The target is a bacterial transcriptional regulator: MVLTRDFKETVKERAARDPAFAKAMLDEAATAFLNGEPHVARLILRDLVNASVGFEALAAQTNRPSKSLHRMLSEKGNPSMDNLAAIFGAVRERLGVSIVAHAVELA

The starting design is a 71-residue minibinder: SLAEEKYAEMIQLAKEAPDPAFTPEEKFQRLDRLEEVLELYREVADVSTSEVVSVREYASMGRKETAALLQ

Computed backbone of the complex, before any changes:
């Protein structure tokens, strides 16, 4: 798809070369999920997986078929809670970080 | 075409926004322009919901990064 390809490649290229940006993407994905926007979380995770570990390595690490992981993180995906936790865990481990959530007052 | 010109502008703005050669103010201007150009692009091209979200989230992360430079 010409219209989306170059921008997503720009995002992925940055995530691959800038560890701080990759970690920010992970934070944003977790934030989106916890704030009730799972569609945003799936999109960010998909881009982050493509830029970092790749779906084949993710499949090996989570012991899940690569096609299933692609579907889970697609626009219409609906991963189970356990599947989503496994994906976050694998990406978090690959980036060498822990995620800590803090509730804040709504503006 | 106009669609191609707007898309190329979006890519350039996305690359410039994290560039340390720009001041925080210049970075904010580029992130604002990025979302503005997205809206212009949507007037001349059929843009998926997924792409709109991707651009908006990129800008949001960029604004957070830029704001952190001012602390």
């Amino acid at each position: 798809m010409v219209l989306t390809r170059d921008f997503k490649e720009t995002v992925k290229e940055r995530a691959a070369r800038d560890p701080a940006f990759a970690k920010a993407m992970l934070d944003e994905a977790a934030t989106a999920f916890l704030n009730g926007e799972p569609h945003v979380a799936r999109l960010i995770l998909r881009d982050l997986v493509n830029a970092s570990v790749g779906f084949e390595a993710l499949a090996a690490q989570t012991n899940r078929p690569s096609k299933s992981l692609h579907r889970m993180l697609s626009e219409k995906g609906n991963p189970s809670m356990d599947n989503l936790a496994a994906i976050f865990g694998a990406v978090r481990e690959r980036l060498g970080v822990s995620i800590v959530a803090h509730a804040v007052e709504l503006a | 075409s106009l669609a191609e010109e707007k898309y190329a502008e979006m890519i350039q703005l996305a690359k410039e926004a994290p560039d340390p050669a720009f001041t925080p103010e210049e970075k904010f201007q580029r992130l604002d322009r990025l979302e503005e150009v997205l809206e212009l692009y949507r007037e001349v091209a059929d843009v998926s919901t997924s792409e709109v979200v991707s651009v908006r989230e990129y800008a949001s992360m960029g604004r957070k990064e830029t704001a952190a430079l001012l602390q």

The site takes in the target's N-terminal loop, the helical surface bearing Phe7, Arg14, Phe21, Met25 and Glu28, and a patch around Val40 and Leu43. The binder meets it mainly with helices 1 and 3. All structures and effects here come from computation, not experiment. Each variant is made from the working design, meaning the best so far, and compared with it.

### Variant 1: p.Tyr7Met

For predicted binding, p.Tyr7Met versus the working design goes to the working design by a wide margin. Tyr7, in binder helix 1, hydrogen-bonds to the target backbone at Leu3, Asp6 and Phe7. Methionine has no hydroxyl, so losing those bonds may be the problem here, though the variant cannot be placed reliably.

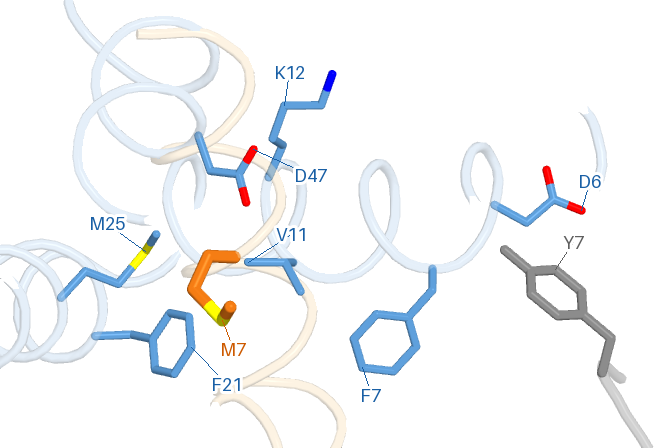
The p.Tyr7Met variant is overlaid on the earlier pose near target Asp6, Phe7 and Val11, with the old side chain gray, the new one orange and target residues blue. Each close-up shows one of several predicted models, with close polar atoms joined by dashes; the discussion ignores those that don't recur across predictions.

### Variant 2: p.Tyr7Lys

The computed call on p.Tyr7Lys is much worse. Lysine can donate hydrogen bonds, but its charged chain probably substitutes poorly for a ring lying against target Leu3 and Asp6. No dependable structure emerges to check this.

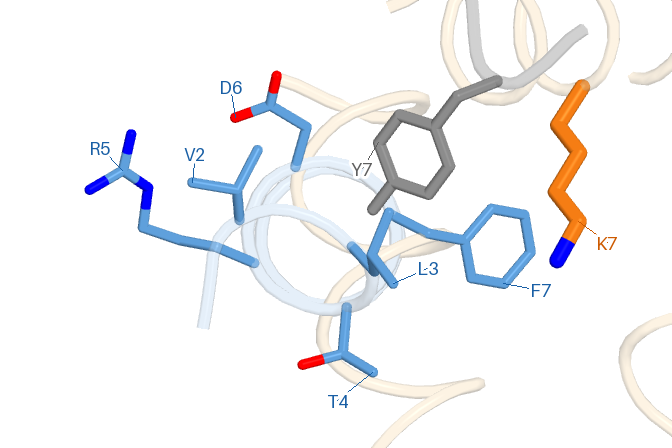
Here p.Tyr7Lys is superimposed on the earlier pose beside target Val2 through Phe7.

### Variant 3: p.Val55Ile

The p.Val55Ile mutant is expected to bind less avidly than the working design. Val55, in binder helix 3, rests against target Phe7. An extra carbon may crowd that ring, although isoleucine's placement is uncertain.

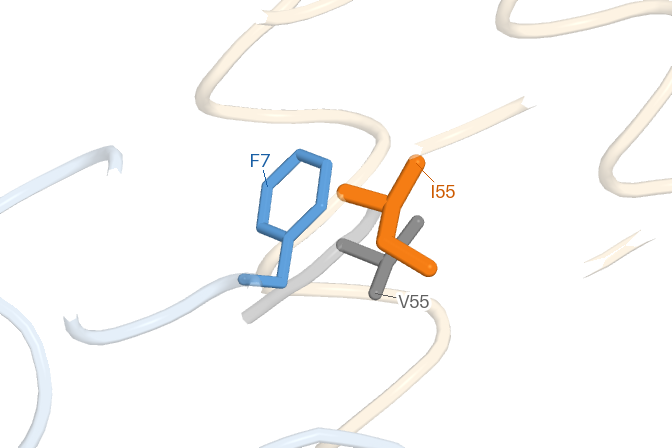
The p.Val55Ile change is shown with target Phe7.

### Variant 4: p.Glu51Pro

Incorporating p.Glu51Pro is predicted to reduce affinity sharply. Binder Glu51 sits early in helix 3 against target Thr4. Proline could lose that contact or disturb the local backbone; the model is too uncertain to say which.

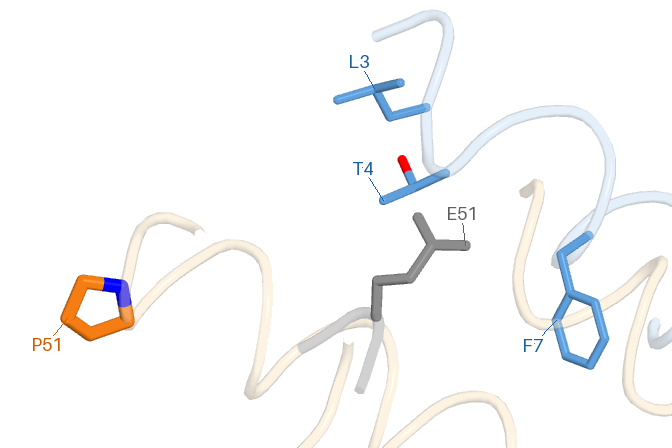
An overlay on the earlier pose shows p.Glu51Pro near target Leu3, Thr4 and Phe7.

### Variant 5: p.Ile11Trp

Against p.Ile11Trp, the working design has a large predicted advantage. Ile11, in binder helix 1, also leans on target Phe7. Tryptophan may be too bulky for that space, but its contacts cannot be assigned.

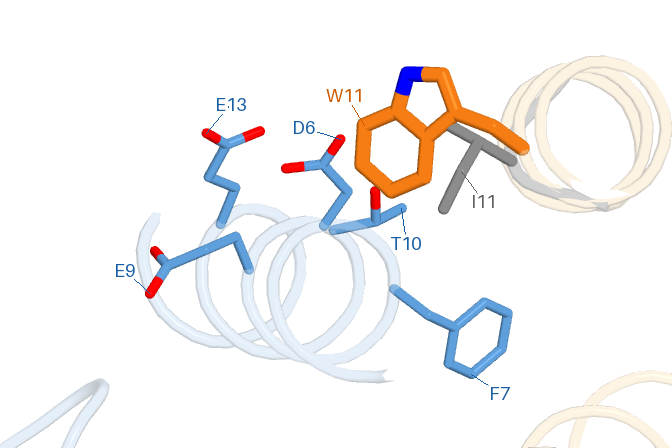
The p.Ile11Trp variant is laid over the earlier pose by target Asp6, Phe7 and Thr10.

### Variant 6: p.Glu51Asn

For p.Glu51Asn, the predicted call is far worse. The new contacts are unresolved. Asparagine and proline are both shorter than glutamate, uncharged and poorer helix formers, so reach toward target Thr4, charge or helix stability could each matter.

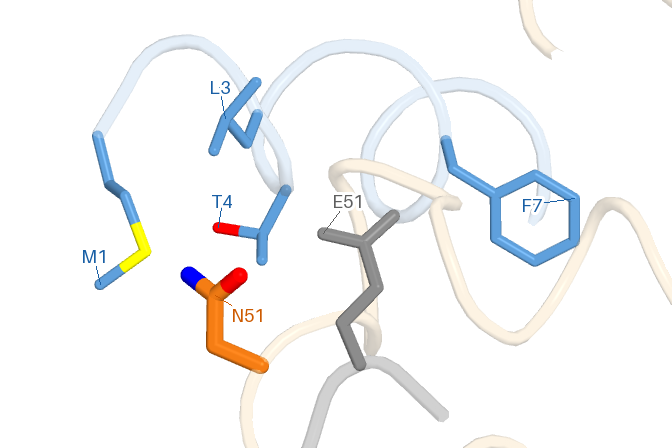
Placed on the earlier pose, p.Glu51Asn appears with target Met1, Leu3, Thr4 and Phe7.

### Variant 7: p.Ser48Asp

The p.Ser48Asp mutant is modelled as binding less avidly than the working design. Ser48 lies in a binder loop and only grazes target Thr4. Repulsion from nearby target Glu75 is conceivable, but without a trustworthy structure that remains a guess.

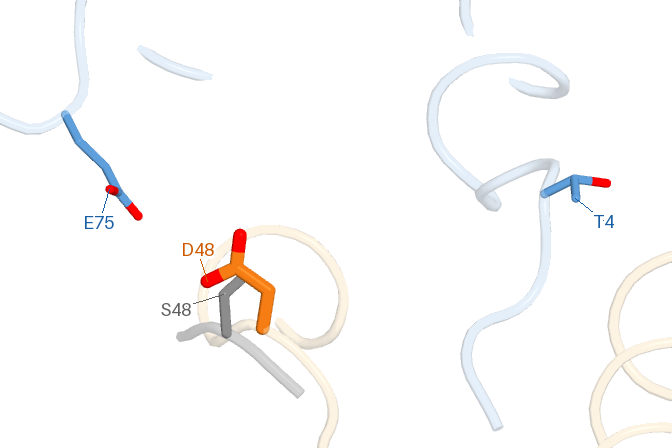
The p.Ser48Asp change appears with target Thr4 and Glu75.

### Variant 8: p.Met10Phe

Incorporating p.Met10Phe is expected to cut affinity severely. Met10, in binder helix 1, makes only marginal contact with target Phe7. No convincing arrangement of the two rings emerges, perhaps because rigid phenylalanine cannot fit where methionine bends.

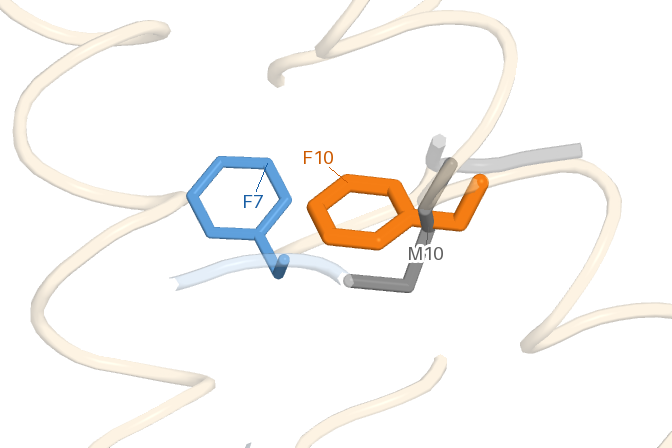
Here p.Met10Phe is overlaid on the earlier pose next to target Phe7.

### Variant 9: p.Val55Glu

In predicted binding, p.Val55Glu trails the working design by a long way. The bound geometry is uncertain, but putting a carboxylate where valine meets target Phe7 would likely strip water from a charge without giving it a partner.

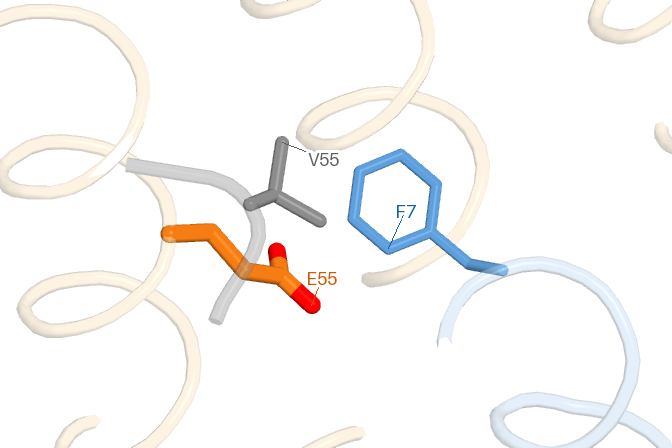
The p.Val55Glu variant is superimposed on the earlier pose beside target Phe7.

### Variant 10: p.Tyr58Gln

The computed verdict on p.Tyr58Gln is much worse. Tyr58, in binder helix 3, covers target Phe7, Val11 and Phe21. Smaller, polar glutamine presumably cannot cover that hydrophobic patch, though where it sits is unclear.

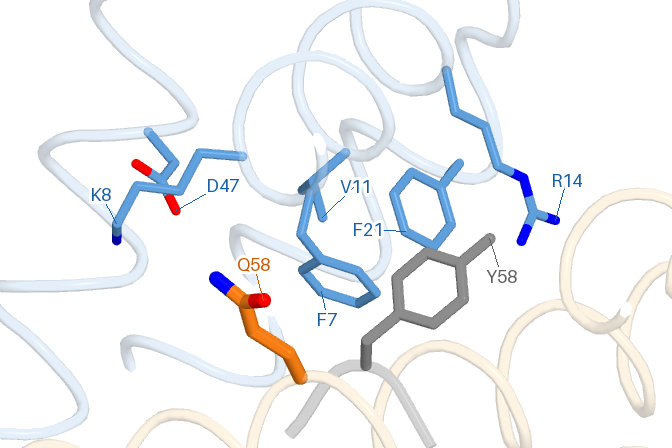
An overlay on the earlier pose shows p.Tyr58Gln among target Phe7, Val11, Arg14 and Phe21.

### Variant 11: p.Asp46Asn

The p.Asp46Asn mutant is predicted to bind far less avidly than the working design. Asp46 is in a binder loop with no consistent target contact, and the variant gives no reliable complex. The contacts do not explain this result.

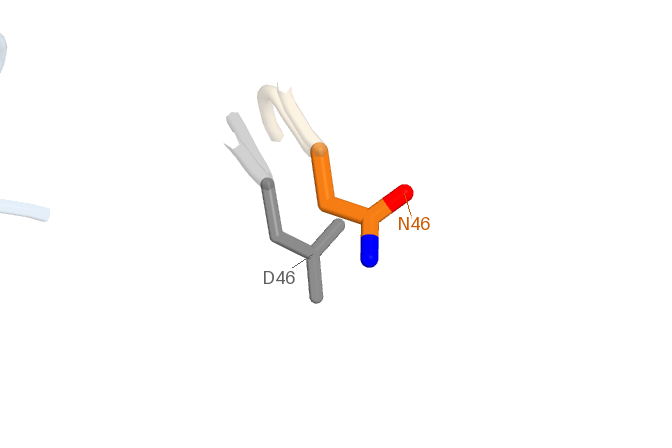
The p.Asp46Asn change is shown with no target residue close enough to draw.

### Variant 12: p.Ala14Gln

Incorporating p.Ala14Gln lowers predicted affinity. Ala14, in binder helix 1, sets its methyl group against target Phe7. Glutamine's position is unsettled, but it may be too long and polar for such close quarters.

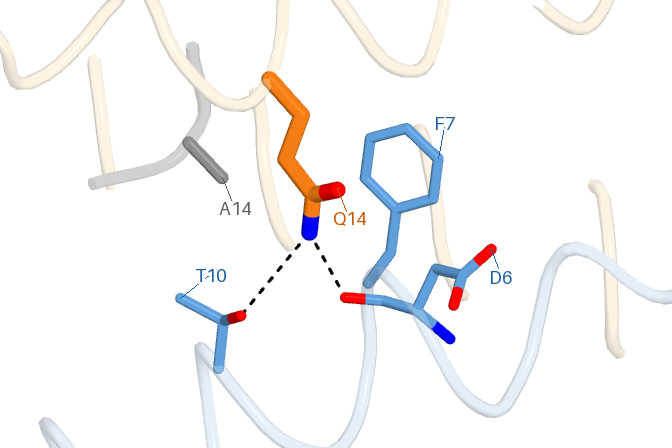
Here p.Ala14Gln is drawn with target Asp6, Phe7 and Thr10.

### Variant 13: p.Tyr58Phe

Between p.Tyr58Phe and the working design, the prediction strongly favors the working design. Phenylalanine retains the ring that meets target Phe7, Val11 and Phe21, yet yields no dependable complex. Together with the glutamine result, this suggests that tyrosine's hydroxyl matters, although its contacts in the working design do not show why.

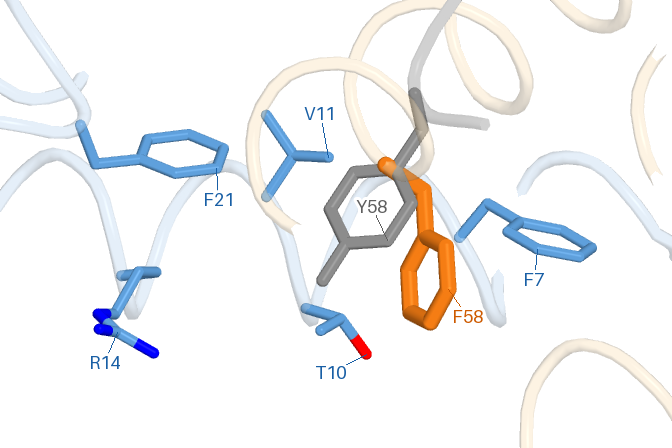
The p.Tyr58Phe change is shown among target Phe7, Val11, Arg14 and Phe21.

### Variant 14: p.Met61Ile

The predicted call on p.Met61Ile is better. Met61, in binder helix 3, lies against target Phe21, Met25 and Glu28. Isoleucine keeps those neighbors and adds target Ala24, so its stiffer, branched chain probably fits this largely nonpolar surface more snugly. The change enters the working design.

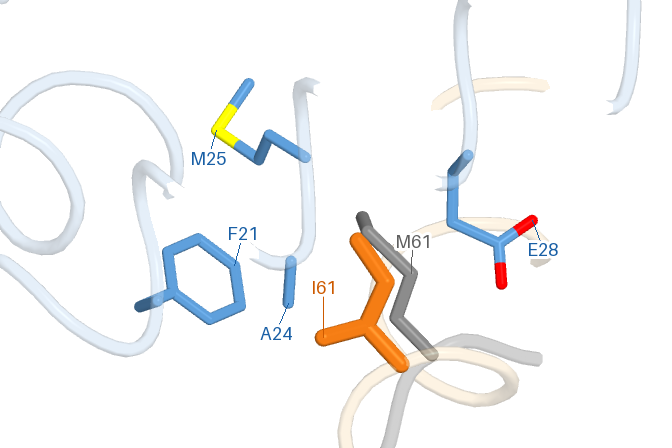
The p.Met61Ile change appears with target Phe21, Ala24, Met25 and Glu28.

### Variant 15: p.Glu57Asn

The p.Glu57Asn mutant is expected to bind more avidly than the working design. Glu57, in binder helix 3, touches target Val40 and Ile44 but brings its negative charge close to target Glu28. Neutral asparagine rests against Glu28 and Ile44, plausibly relieving the repulsion.

Elsewhere, binder Thr49 and Ser54 gain hydrogen bonds to target Glu75 and Asp47, respectively. Binder Tyr7 picks up target Thr4, while binder Tyr58 loses target Val11. Asn57 is carried forward with Ile61.

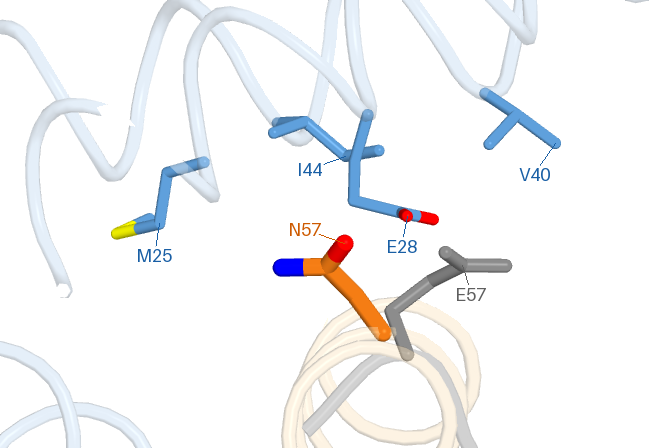
Here p.Glu57Asn is shown with target Met25, Glu28, Val40 and Ile44.

### Variant 16: p.Ile61Gly

Incorporating p.Ile61Gly is predicted to reduce affinity greatly. Glycine hardly reaches target Phe21, Ala24, Met25 and Glu28, all of which isoleucine covers. The lost packing is the likely cause, and glycine may loosen helix 3 as well. Hydrogen bonds from binder Thr49 to target Glu75 and binder Ser54 to target Lys8 also disappear. New contacts, including binder Tyr58 with target Val11 and Arg14, evidently do not compensate.

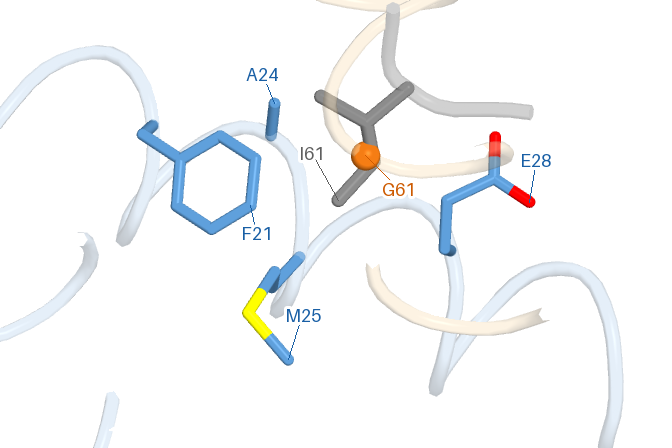
The p.Ile61Gly change is drawn with target Phe21, Ala24, Met25 and Glu28.

### Variant 17: p.Tyr7Met

For p.Tyr7Met versus the working design, which now carries Asn57 and Ile61, the variant has a large predicted advantage. By this stage binder Tyr7 lies against target Thr4 and Arg5, and of its original backbone hydrogen bonds it retains only that to Phe7. Methionine instead settles against target Asp6 and Phe7. Binder Met10 closes onto target Phe7, binder Ile11 shifts from that ring to target Arg5, and binder Tyr58 gains a hydrogen bond to target Arg14. Binder Val53 loses target Val40.

This same change is far worse in variant 1. A reasonable inference is that tyrosine now has less to lose, and flexible methionine lets helix 1 repack around the target's ring. Met7 joins the working design.

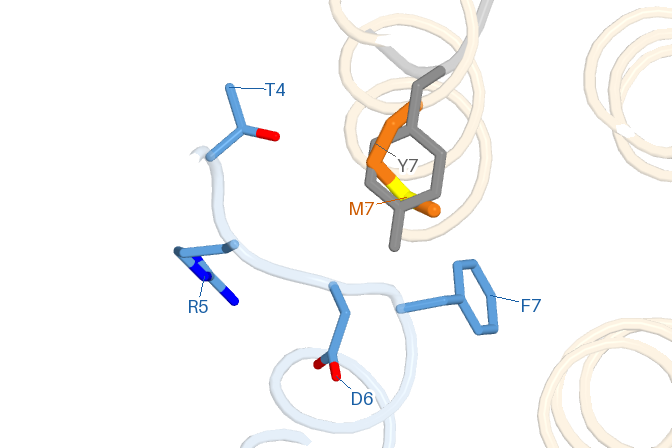
The p.Tyr7Met change is shown beside target Thr4, Arg5, Asp6 and Phe7.

### Variant 18: p.Val55Lys

The computed call on p.Val55Lys is far worse. Binder Val55 still rests on target Phe7, and lysine cannot be placed with confidence. Both charges fare worse than isoleucine does, suggesting that this position needs nonpolar character first and compact size second.

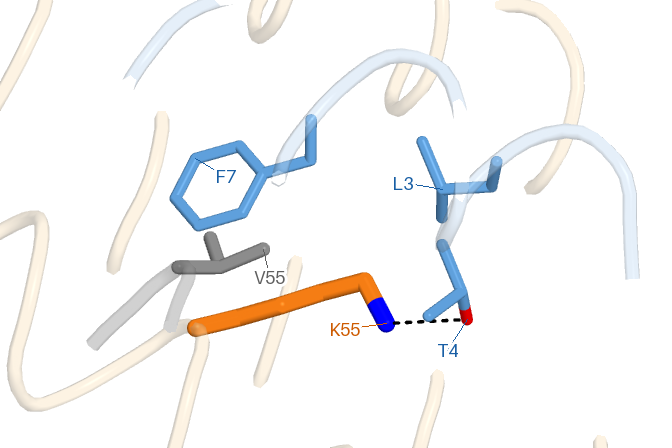
Here p.Val55Lys appears with target Leu3, Thr4 and Phe7.

### Variant 19: p.Thr49Val

The p.Thr49Val mutant is expected to bind about as well as the working design. Thr49, at the start of binder helix 3, now only brushes target Leu43 and Glu75, and similarly sized valine does the same. The hydroxyl seems to contribute little here. The working design keeps threonine.

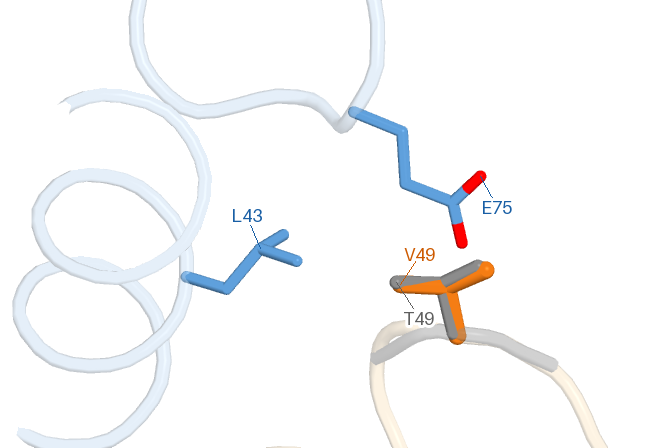
The p.Thr49Val change is drawn with target Leu43 and Glu75.

### The overall best design

The best design carries p.Tyr7Met/p.Glu57Asn/p.Met61Ile and is predicted to bind far better than the start: SLAEEKMAEMIQLAKEAPDPAFTPEEKFQRLDRLEEVLELYREVADVSTSEVVSVRNYASIGRKETAALLQ

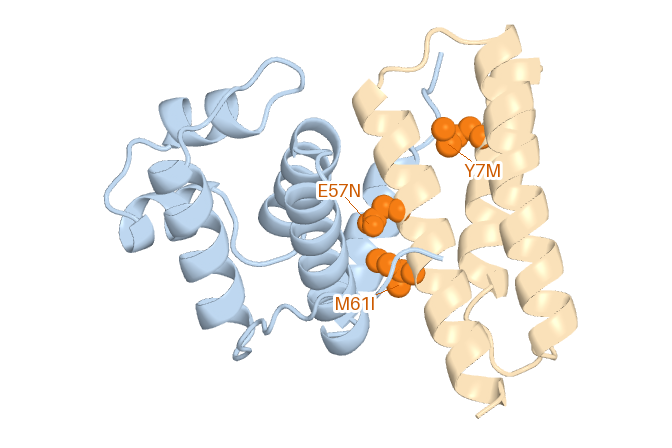
The whole final complex shows the target in pale blue and the binder in pale orange, with the side chains of p.Tyr7Met/p.Glu57Asn/p.Met61Ile as orange spheres.

### What this target wants

The predictions favor a close nonpolar enclosure for target Phe7. In the confidently modelled final interface, binder Met7, Met10, Ala14, Leu34, Val55 and Tyr58 provide it. Positions 14 and 55 do best with small nonpolar side chains, and position 58 with tyrosine, which both packs and hydrogen-bonds to target Arg14. Methionine at position 7 is favored with Asn57 and Ile61 present, but not in the starting design.

Further along helix 3, the models favor a branched hydrophobe at binder position 61, against target Phe21, Ala24 and Met25, and a neutral residue at position 57, beside target Glu28. Polar contacts surround this core: binder Ser50 and Ser54 hydrogen-bond to target Lys8, and binder Lys64 and Glu65 form salt bridges with target Glu28 and Arg14, respectively.

The predictions argue against extra bulk at binder positions 10, 11, 14 and 55, either charge at 55, losing the hydroxyl at 58 and removing the side chain at 61. They also favor leaving binder Asp46, Ser48 and Glu51 alone, even though these make little or no contact with the target.